The target is a small bacterial cytoplasmic protein, or possibly one domain of it, and the binder is an antibody Fv.

Target sequence: MAKIGENVSALIDKTVDFMASSQAFREYLNKTPPRNVVPTEIPQENAQLYLQRLAYYRQLYRPQQEEK

Starting design: VH: EVQLVQSGAEVKKPGSSVKVSCKASGYTFTDYLINWVRQAPGQGLEWMGEIVIEKDRAFYAQKFQGRVTITADKSTSTAYMELSSLRSEDTAVYYCARRTVDDYGISAMDYWGQGTTVTVSS VL: DIQMTQSPSSLSASVGDRVTITCRISENIYKYLAWYQQKPGKAPKLLIYAADNLEDGVPSRFSGSGSGTDFTLTISSLQPEDFATYYCQHQVGHLATFGQGTKLEIK

In silico complex, binder last:
């Protein structure tokens, strides 16, 4: 019970990572157009983390040469 | 009628390689992904990797990185999985499975091959 | 990596029983979880996708529920053909993880 606050914060960060990975992969598969809109499920305080992780996964799937 | 038909059983010696084929029919091969999953006797399912057919790009589970190669031939609608440096613990049934991914990221392995038994023994 | 733990690892039940199998995941994966059934000597078969959607052709006695980290597969009235091993599975981006399986046996 005493762990709820700390574990929730870590869980939210990993959920942001999951959603960013999913978006980047769907872009890579041409299932969705590229989007920089932060999903409404993500709290405002984590919006920048989402965008940073999205950029990370976009690079993972499409190396720098392909993006330019 | 979606079908995935795999190559026949193999008996291999330690240190050798095996290449299993998975021929797809009944759908547009390049629109989907093919995953490879194995199951040792009495054990659970273990994901090995996948190939994005349209992109000719494979991804591997960390455990198999460097030993597994996943490829596809679009002209024959056939995927392949090659596992090298075989050991006795690689004795398993190897499955190919088609993966769907929808616009919202929902994903499942909706059709599976019949499995290919690979036995590694000295 | 995502940790997936099924409970129980095995169970015995009688025809007609209500059976519940759980899958606990170390990450919040929303509803992106699938359930598979595997009979001996056969390939796995998809039962449930997106946590609670029944795959076409699967009997309505099967249902899924949950979101986040805790998911449940329920068989409302067990039939002889339901004795099998059940797996939960999550796949995000290019990576996939299976639970360790739950073997359902005749009591």
């Amino acid at each position: 019970m005493a762990k709820i606050g700390e574990n929730v914060s870590a869980l939210i960060d990993k959920t942001v990572d999951f959603m960013a990975s999913s978006q980047a992969f769907r872009e890579y598969l041409n299932k969705t157009p590229p989007r920089n809109v932060v999903p409404t499920e993500i709290p405002q305080e984590n919006a920048q983390l989402y965008l940073q992780r999205l950029a990370y996964y976009r690079q993972l799937y499409r190396p720098q040469q392909e993006e330019k | 009628e979606v079908q995935l038909v795999q190559s026949g059983a193999e008996v291999k010696k330690p240190g050798s390689s095996v290449k299993v084929s998975c021929k797809a029919s009944g759908y547009t091969f390049t629109d989907y992904l093919i995953n490879w999953v194995r199951q040792a006797p009495g054990q659970g399912l273990e994901w090995m990797g996948e190939i994005v057919i349209e992109k000719d790009r494979a991804f591997y589970a960390q455990k198999f990185q460097g030993r597994v190669t996943i490829t596809a031939d679009k002209s024959t609608s056939t995927a392949y999985m090659e596992l090298s440096s075989l050991r006795s613990e690689d004795t398993a049934v190897y499955y190919c499975a088609r993966r769907t991914v929808d616009d919202y990221g929902i994903s499942a392995m909706d059709y599976w091959g019949q499995g290919t038994t690979v036995t590694v023994s000295s | 990596d995502i940790q997936m733990t099924q409970s129980p690892s095995s169970l015995s039940a009688s025809v007609g029983d209500r059976v519940t199998i759980t899958c606990r995941i170390s990450e919040n994966i929303y509803k992106y979880l699938a359930w598979y059934q595997q009979k001996p000597g056969k390939a796995p078969k998809l039962l449930i996708y997106a946590a609670d959607n029944l795959e076409d052709g699967v009997p309505s006695r099967f249902s899924g529920s949950g979101s986040g980290t805790d998911f449940t597969l329920t068989i409302s009235s067990l039939q002889p053909e339901d004795f099998a091993t059940y797996y939960c599975q999550h796949q995000v981006g290019h990576l996939a993880t299976f639970g360790q399986g739950t073997k359902l046996e005749i009591k």

The site is mostly helical. One stretch presents Lys14, Thr15, Phe18, Met19, Ser21, Ser22, Phe25, Arg26, Tyr28 and Leu29, then runs into a loop at Asn30 to Thr32. Leu60 through Pro63 lie alongside. Binder residues carry H: for the heavy chain or L: for the light chain, and unprefixed residues belong to the target. Numbering is sequential along each chain and follows no antibody scheme.

All structures and binding changes here come from a model's assessment of each variant's predicted interface, not from measurement. Each round modifies the reference, the best design so far.

Round 1 makes L:Glu27Asp + L:Gly93Thr. In CDR-L1, L:Glu27 forms a salt bridge with Lys14, while L:Gly93 in CDR-L3 only grazes Ser21, Phe25 and Tyr61. The variant ranks better and becomes the reference. L:Asp27 keeps the salt bridge, and L:Thr93 rests against Ser21 and Phe25. Elsewhere, H:Val101 gains a backbone hydrogen bond to Lys31 and H:Leu33 loses Phe25. Threonine plausibly fills space that glycine left empty, though this round cannot separate the substitutions.

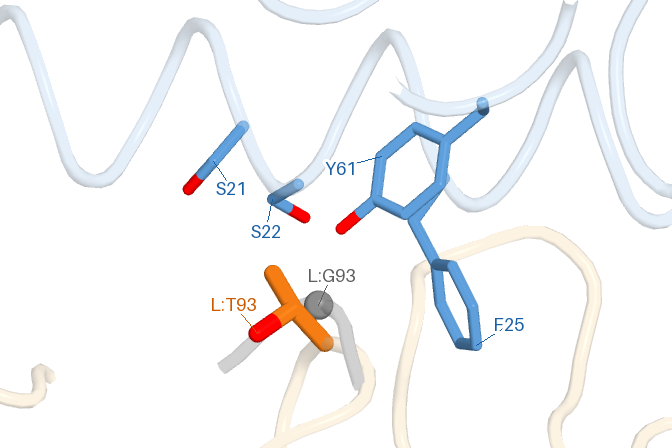
L:Gly93Thr beside Ser21, Ser22, Phe25 and Tyr61, with the old residue in gray, the new side chain in orange and target residues in blue. In every panel, a dashed line is a polar contact in that particular model; a bond that most other predictions lack is treated as absent in the text.

Round 2 tries H:Asp102Tyr + H:Asp103Tyr in CDR-H3. H:Asp102 brushes Arg26 and Lys31, and the backbone of H:Asp103 hydrogen bonds to Arg26. This pair ranks far worse. The Fv has no reliable placement on the target, so new contacts cannot be read. Trading acids for bulky rings beside a basic patch may cost both charge complementarity and fit.

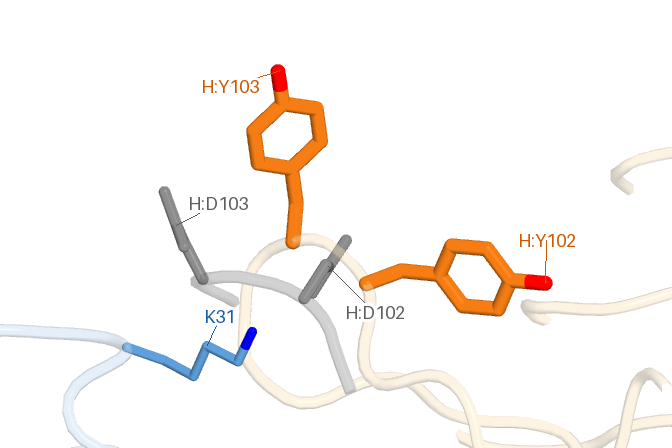
H:Asp102Tyr + H:Asp103Tyr near Lys31, with the variant laid onto the reference pose.

Round 3 tests H:Asp103Glu alone, at the residue whose backbone bonds to Arg26. The substitution is predicted to strengthen binding and is carried forward. H:Glu103 preserves that bond, and L:Tyr30 picks up contact with Met19. A longer acid might sit more comfortably near Arg26 and Lys31, but no new salt bridge appears, and the contacts do not clearly explain the gain.

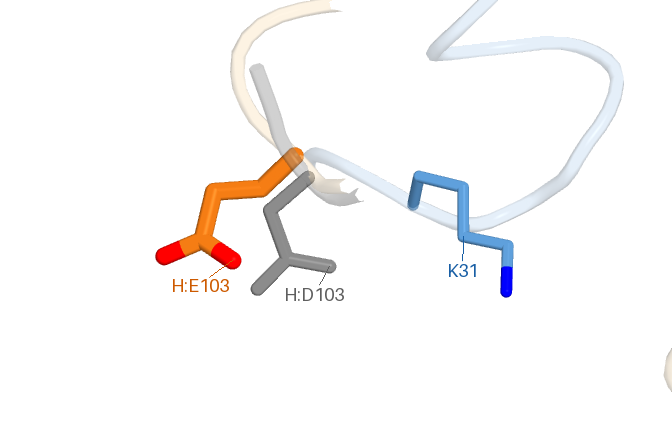
H:Asp103Glu shown with Lys31.

Round 4 changes the next residue with H:Tyr104Asp. The tyrosine has only glancing contact with Arg26. The ranking is essentially unchanged, so the reference stays. H:Asp104 is just as peripheral, which suggests that neither a ring nor an acid contributes much here.

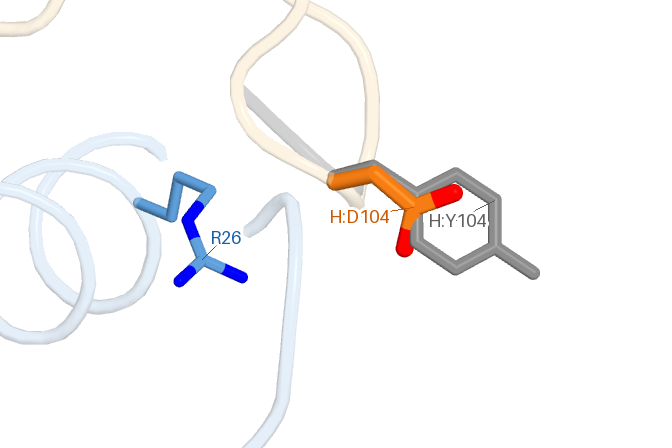
H:Tyr104Asp shown with Arg26.

Round 5 applies L:Asp27Glu, restoring the original residue where aspartate pairs with Lys14. The variant ranks about level with the reference, and L:Asp27 is retained. Glutamate makes the same salt bridge, so the flexible lysine apparently accommodates either length. By inference, the gain in round 1 owes more to L:Thr93.

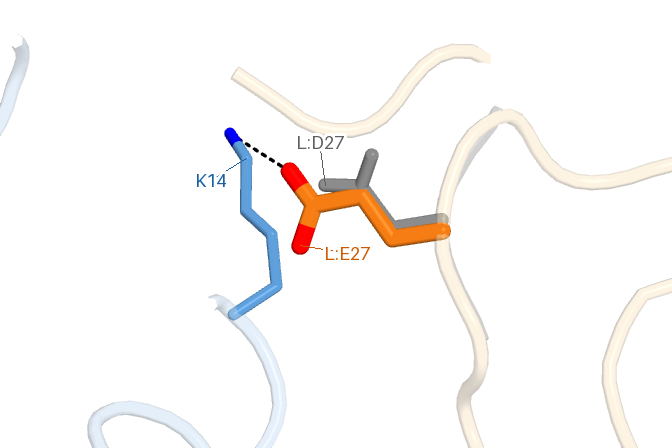
L:Asp27Glu next to Lys14.

Round 6 combines H:Leu33Phe + H:Glu103Tyr. H:Leu33 in CDR-H1 lies against Leu29, and H:Glu103 holds the backbone bond to Arg26. Predicted binding weakens sharply, and the complex has no dependable pose from which to read contacts. Tyrosine at H:103 is shared with round 2, which casts suspicion on it. It is never tested alone, however, and phenylalanine could also crowd Leu29.

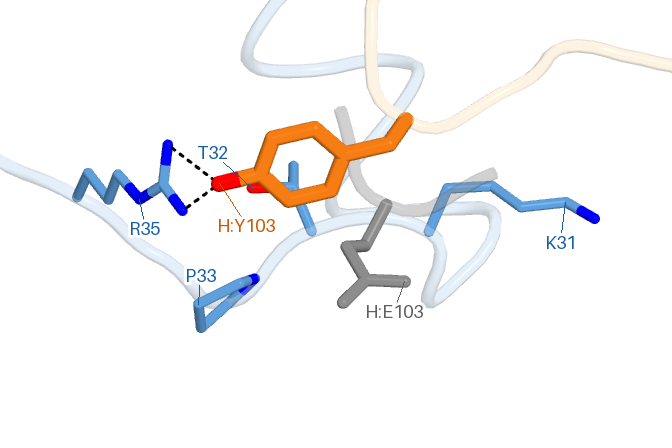
H:Glu103Tyr with Lys31, Thr32, Pro33 and Arg35.

Round 7 introduces H:Arg57Pro in CDR-H2. The arginine lies along Tyr28 and hydrogen bonds to the backbone of Leu60 and Tyr61. In silico, the variant underperforms by a wide margin. Proline scarcely reaches Tyr28 and makes none of those bonds, and H:Val101 loses its bond to Lys31. The likely cost is the loss of a long side chain that engages Tyr28 and its surroundings, perhaps compounded by proline's constraint on the backbone.

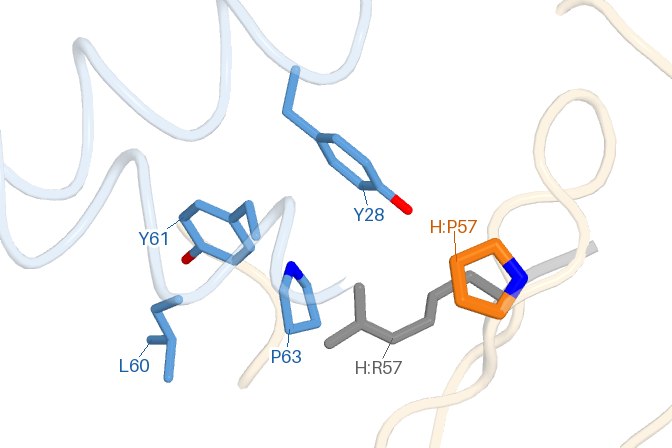
H:Arg57Pro among Tyr28, Leu60, Tyr61 and Pro63.

Round 8 pairs L:Tyr32Val + L:Thr93Ile. L:Tyr32 sits against Phe18, and L:Thr93 against Ser21 and Phe25. The result ranks much lower. Both new residues keep those partners, but the pose shifts: H:Leu33 and H:Val52 leave Leu29 for Phe25, which H:Val101 also contacts. A close approach of like charges between H:Lys55 and Arg62 disappears, without rescuing the design. Shrinking one side chain while enlarging another may reseat the helix and spoil the packing around Leu29.

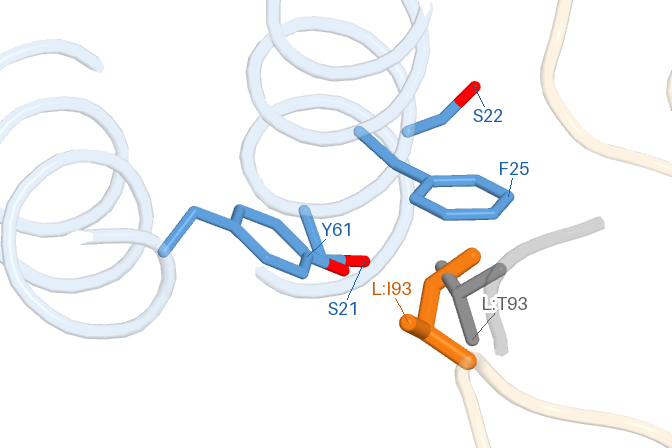
L:Thr93Ile facing Ser21, Ser22, Phe25 and Tyr61.

Round 9 makes H:Val52Ile + L:Thr93Phe. H:Val52 touches Leu29, while L:Thr93 meets Ser21 and Phe25. This design ranks far below the reference, even though both new residues reach more of the target. H:Ile52 spans Phe25, Tyr28 and Leu29, L:Phe93 adds Phe18 and Ser22, and L:Tyr32 gains a hydrogen bond to Ser22. Meanwhile H:Leu33 loses Leu29, H:Phe59 loses Tyr28, and the bond from H:Val101 to Lys31 goes. Added bulk at either position probably displaces contacts that matter more than the new ones.

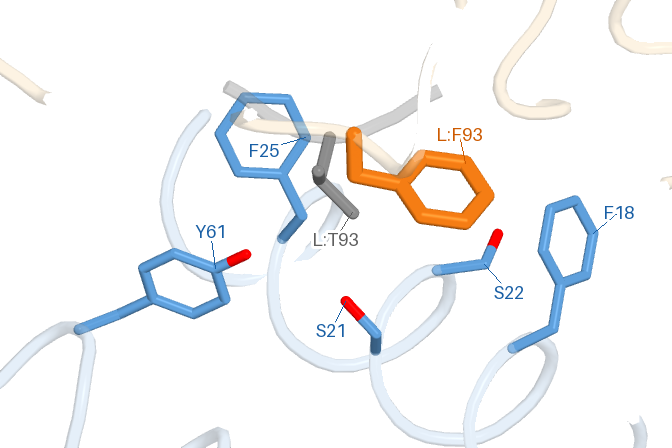
L:Thr93Phe with Phe18, Ser21, Ser22, Phe25 and Tyr61.

Round 10 tests H:Arg57Glu + L:Val92Ile. H:Arg57 links Tyr28 with the backbone of Leu60 and Tyr61, and L:Val92 in CDR-L3 contacts Phe18. Predicted binding holds about steady, and neither substitution is kept. H:Glu57 gives up the backbone bonds but stays against Tyr28 and hydrogen bonds to it. L:Ile92 extends to Ser22, and H:Lys55 is no longer close to Arg62. A long polar residue that holds Tyr28 may suffice at H:57 whatever its charge, although a loss there could be masked by a gain at L:92.

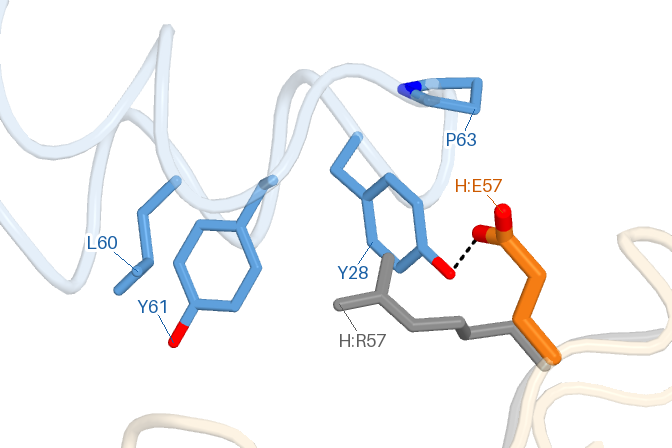
H:Arg57Glu among Tyr28, Leu60, Tyr61 and Pro63.

Round 11 brings H:Val101Thr + L:Asp27Lys. H:Val101 contacts Leu29 and bonds through its backbone to Lys31, and L:Asp27 pairs with Lys14. The combination is predicted to weaken binding greatly. H:Thr101 keeps Leu29 but loses the bond, while L:Lys27 leaves Lys14 and lies against Phe18. H:Lys55 again moves clear of Arg62. Reversing the charge opposite Lys14 is a plausible cause, and so is placing a hydroxyl beside hydrophobic Leu29.

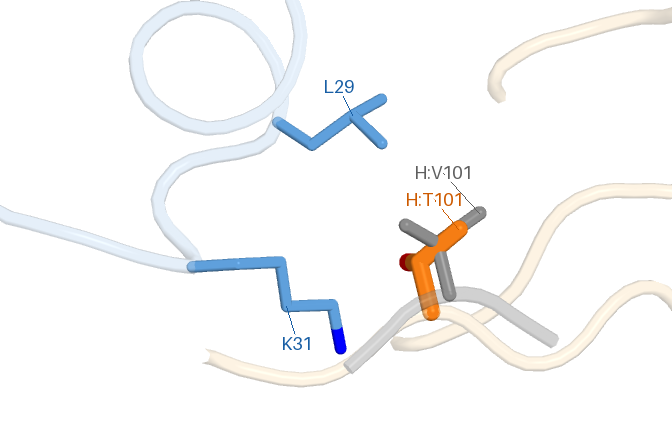
H:Val101Thr beside Leu29 and Lys31.

Round 12 joins H:Thr100Tyr + L:Val92Ile. H:Thr100 in CDR-H3 has no consistent target contact, and L:Val92 touches Phe18. The variant outperforms the reference in silico and replaces it. L:Ile92 again covers Phe18 and Ser22, L:Thr93 loses Phe25, and H:Tyr100 makes no lasting contact with the target. Isoleucine's extra carbon may improve the fit to the helix, and tyrosine might support the loop from within. Neither is tested alone, so the credit belongs to the pair.

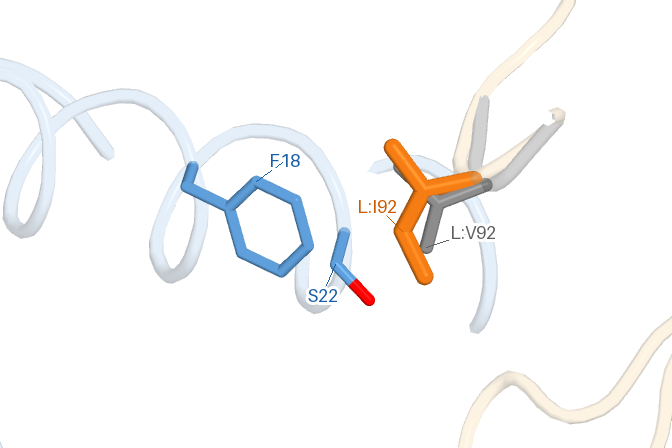
L:Val92Ile next to Phe18 and Ser22.

Round 13 examines L:His94Leu in CDR-L3. The histidine nestles against Phe25 and Tyr61 and hydrogen bonds to Tyr61. The variant ranks worse. Leucine contacts Leu60 instead, and the rest of the interface adjusts. H:Leu33 and H:Val52 pick up Phe25, and L:Asp1 gains a backbone bond to Lys14, but H:Leu33 loses Leu29, L:Ile92 loses Ser22 and the L:Asp27 salt bridge breaks. Histidine's flat, polar ring seems to locate the Fv on this aromatic patch in a way that leucine cannot.

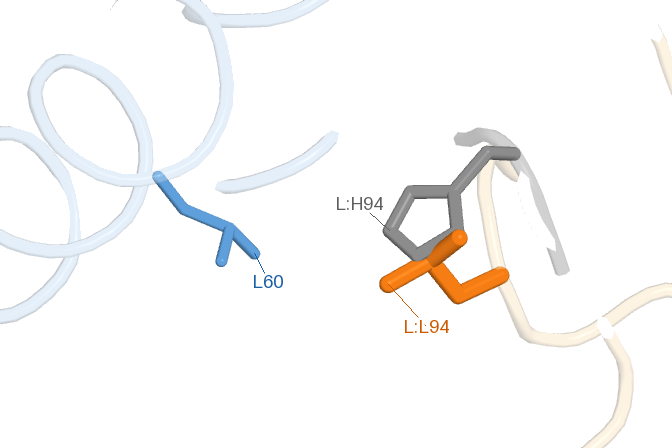
L:His94Leu near Leu60, with the reference binder laid onto the variant's pose.

Round 14 tries H:Arg57Ile + L:Ile29Asn. H:Arg57 engages Tyr28 and the backbone of Leu60 and Tyr61, and L:Ile29 in CDR-L1 rests on Phe18. The ranking falls steeply. H:Ile57 and L:Asn29 only skim Tyr28 and Phe18, respectively. H:Val101 loses its bond to Lys31, though L:Thr93 regains Phe25. The pattern at H:57 resembles that with proline, consistent with a need to hold Tyr28, but losing hydrophobic contact with Phe18 may contribute as well.

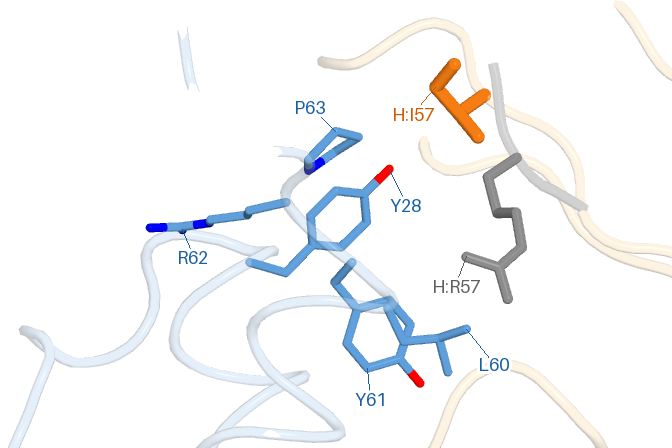
H:Arg57Ile with Tyr28, Leu60, Tyr61, Arg62 and Pro63.

Round 15 makes H:Glu54Asp + L:Tyr30Arg. H:Glu54 in CDR-H2 lies at the fringe near Asn30, and L:Tyr30 covers Phe18 and Met19. The variant ranks on a par with the reference, which stands. H:Asp54 remains marginal. L:Arg30 keeps Phe18, loses Met19 and forms a salt bridge with Glu41, in what may be an even trade of packing for charge pairing.

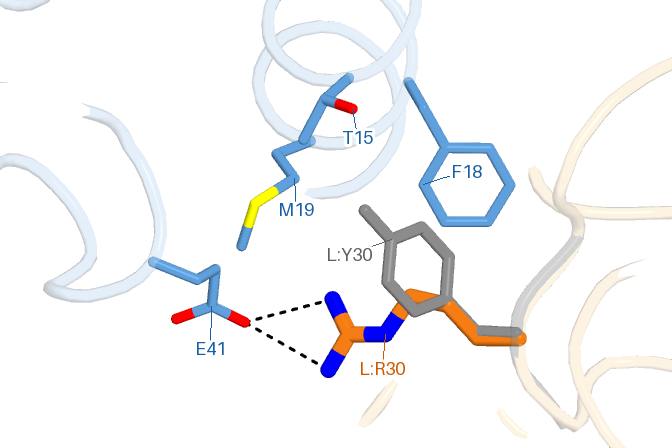
L:Tyr30Arg with Thr15, Phe18, Met19 and Glu41.

The best design overall is the one from round 12, carrying H:Thr100Tyr + H:Asp103Glu + L:Glu27Asp + L:Val92Ile + L:Gly93Thr. It ranks far better than the starting design, and its predicted interface is moderately confident.

Final design: VH: EVQLVQSGAEVKKPGSSVKVSCKASGYTFTDYLINWVRQAPGQGLEWMGEIVIEKDRAFYAQKFQGRVTITADKSTSTAYMELSSLRSEDTAVYYCARRYVDEYGISAMDYWGQGTTVTVSS VL: DIQMTQSPSSLSASVGDRVTITCRISDNIYKYLAWYQQKPGKAPKLLIYAADNLEDGVPSRFSGSGSGTDFTLTISSLQPEDFATYYCQHQITHLATFGQGTKLEIK

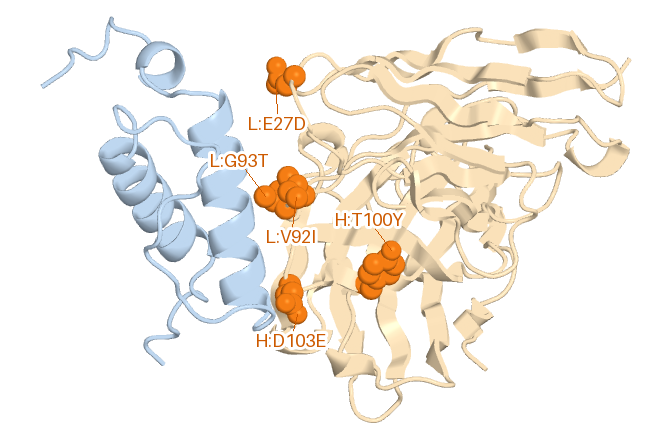
The whole final complex, with the target in pale blue, the binder in pale orange and side chains that differ from the start as orange spheres.

The predictions favor a binder that fits closely over the target's hydrophobic helical face and meets its basic edges with acids. Phe18 is enclosed by L:Ile29, L:Tyr30, L:Tyr32, L:His90 and L:Ile92, mostly aliphatic or ring side chains, although arginine appears tolerable at L:30. Leu29 suits the modest hydrophobic residues H:Leu33, H:Val52 and H:Val101. Tyr28 is held by H:Lys55, H:Phe59 and a long polar residue at H:57, with arginine also reaching the backbone of Leu60 and Tyr61. Histidine is preferred over leucine at L:94, against Phe25 and Tyr61, and a small residue such as threonine suits L:93, beside Ser21. Either acid serves at L:27 opposite Lys14, while glutamate is favored over aspartate at H:103 near Arg26.

The clearest things to avoid are proline at H:57 and leucine at L:94, each tested alone. Paired substitutions also argue, less directly, against tyrosine at H:103, lysine at L:27, isoleucine at H:57, bulk at L:93, and smaller or more polar residues at L:32 and L:29. In these predictions, extra contacts do not pay when they pull the Fv away from Leu29, Tyr28 or Tyr61.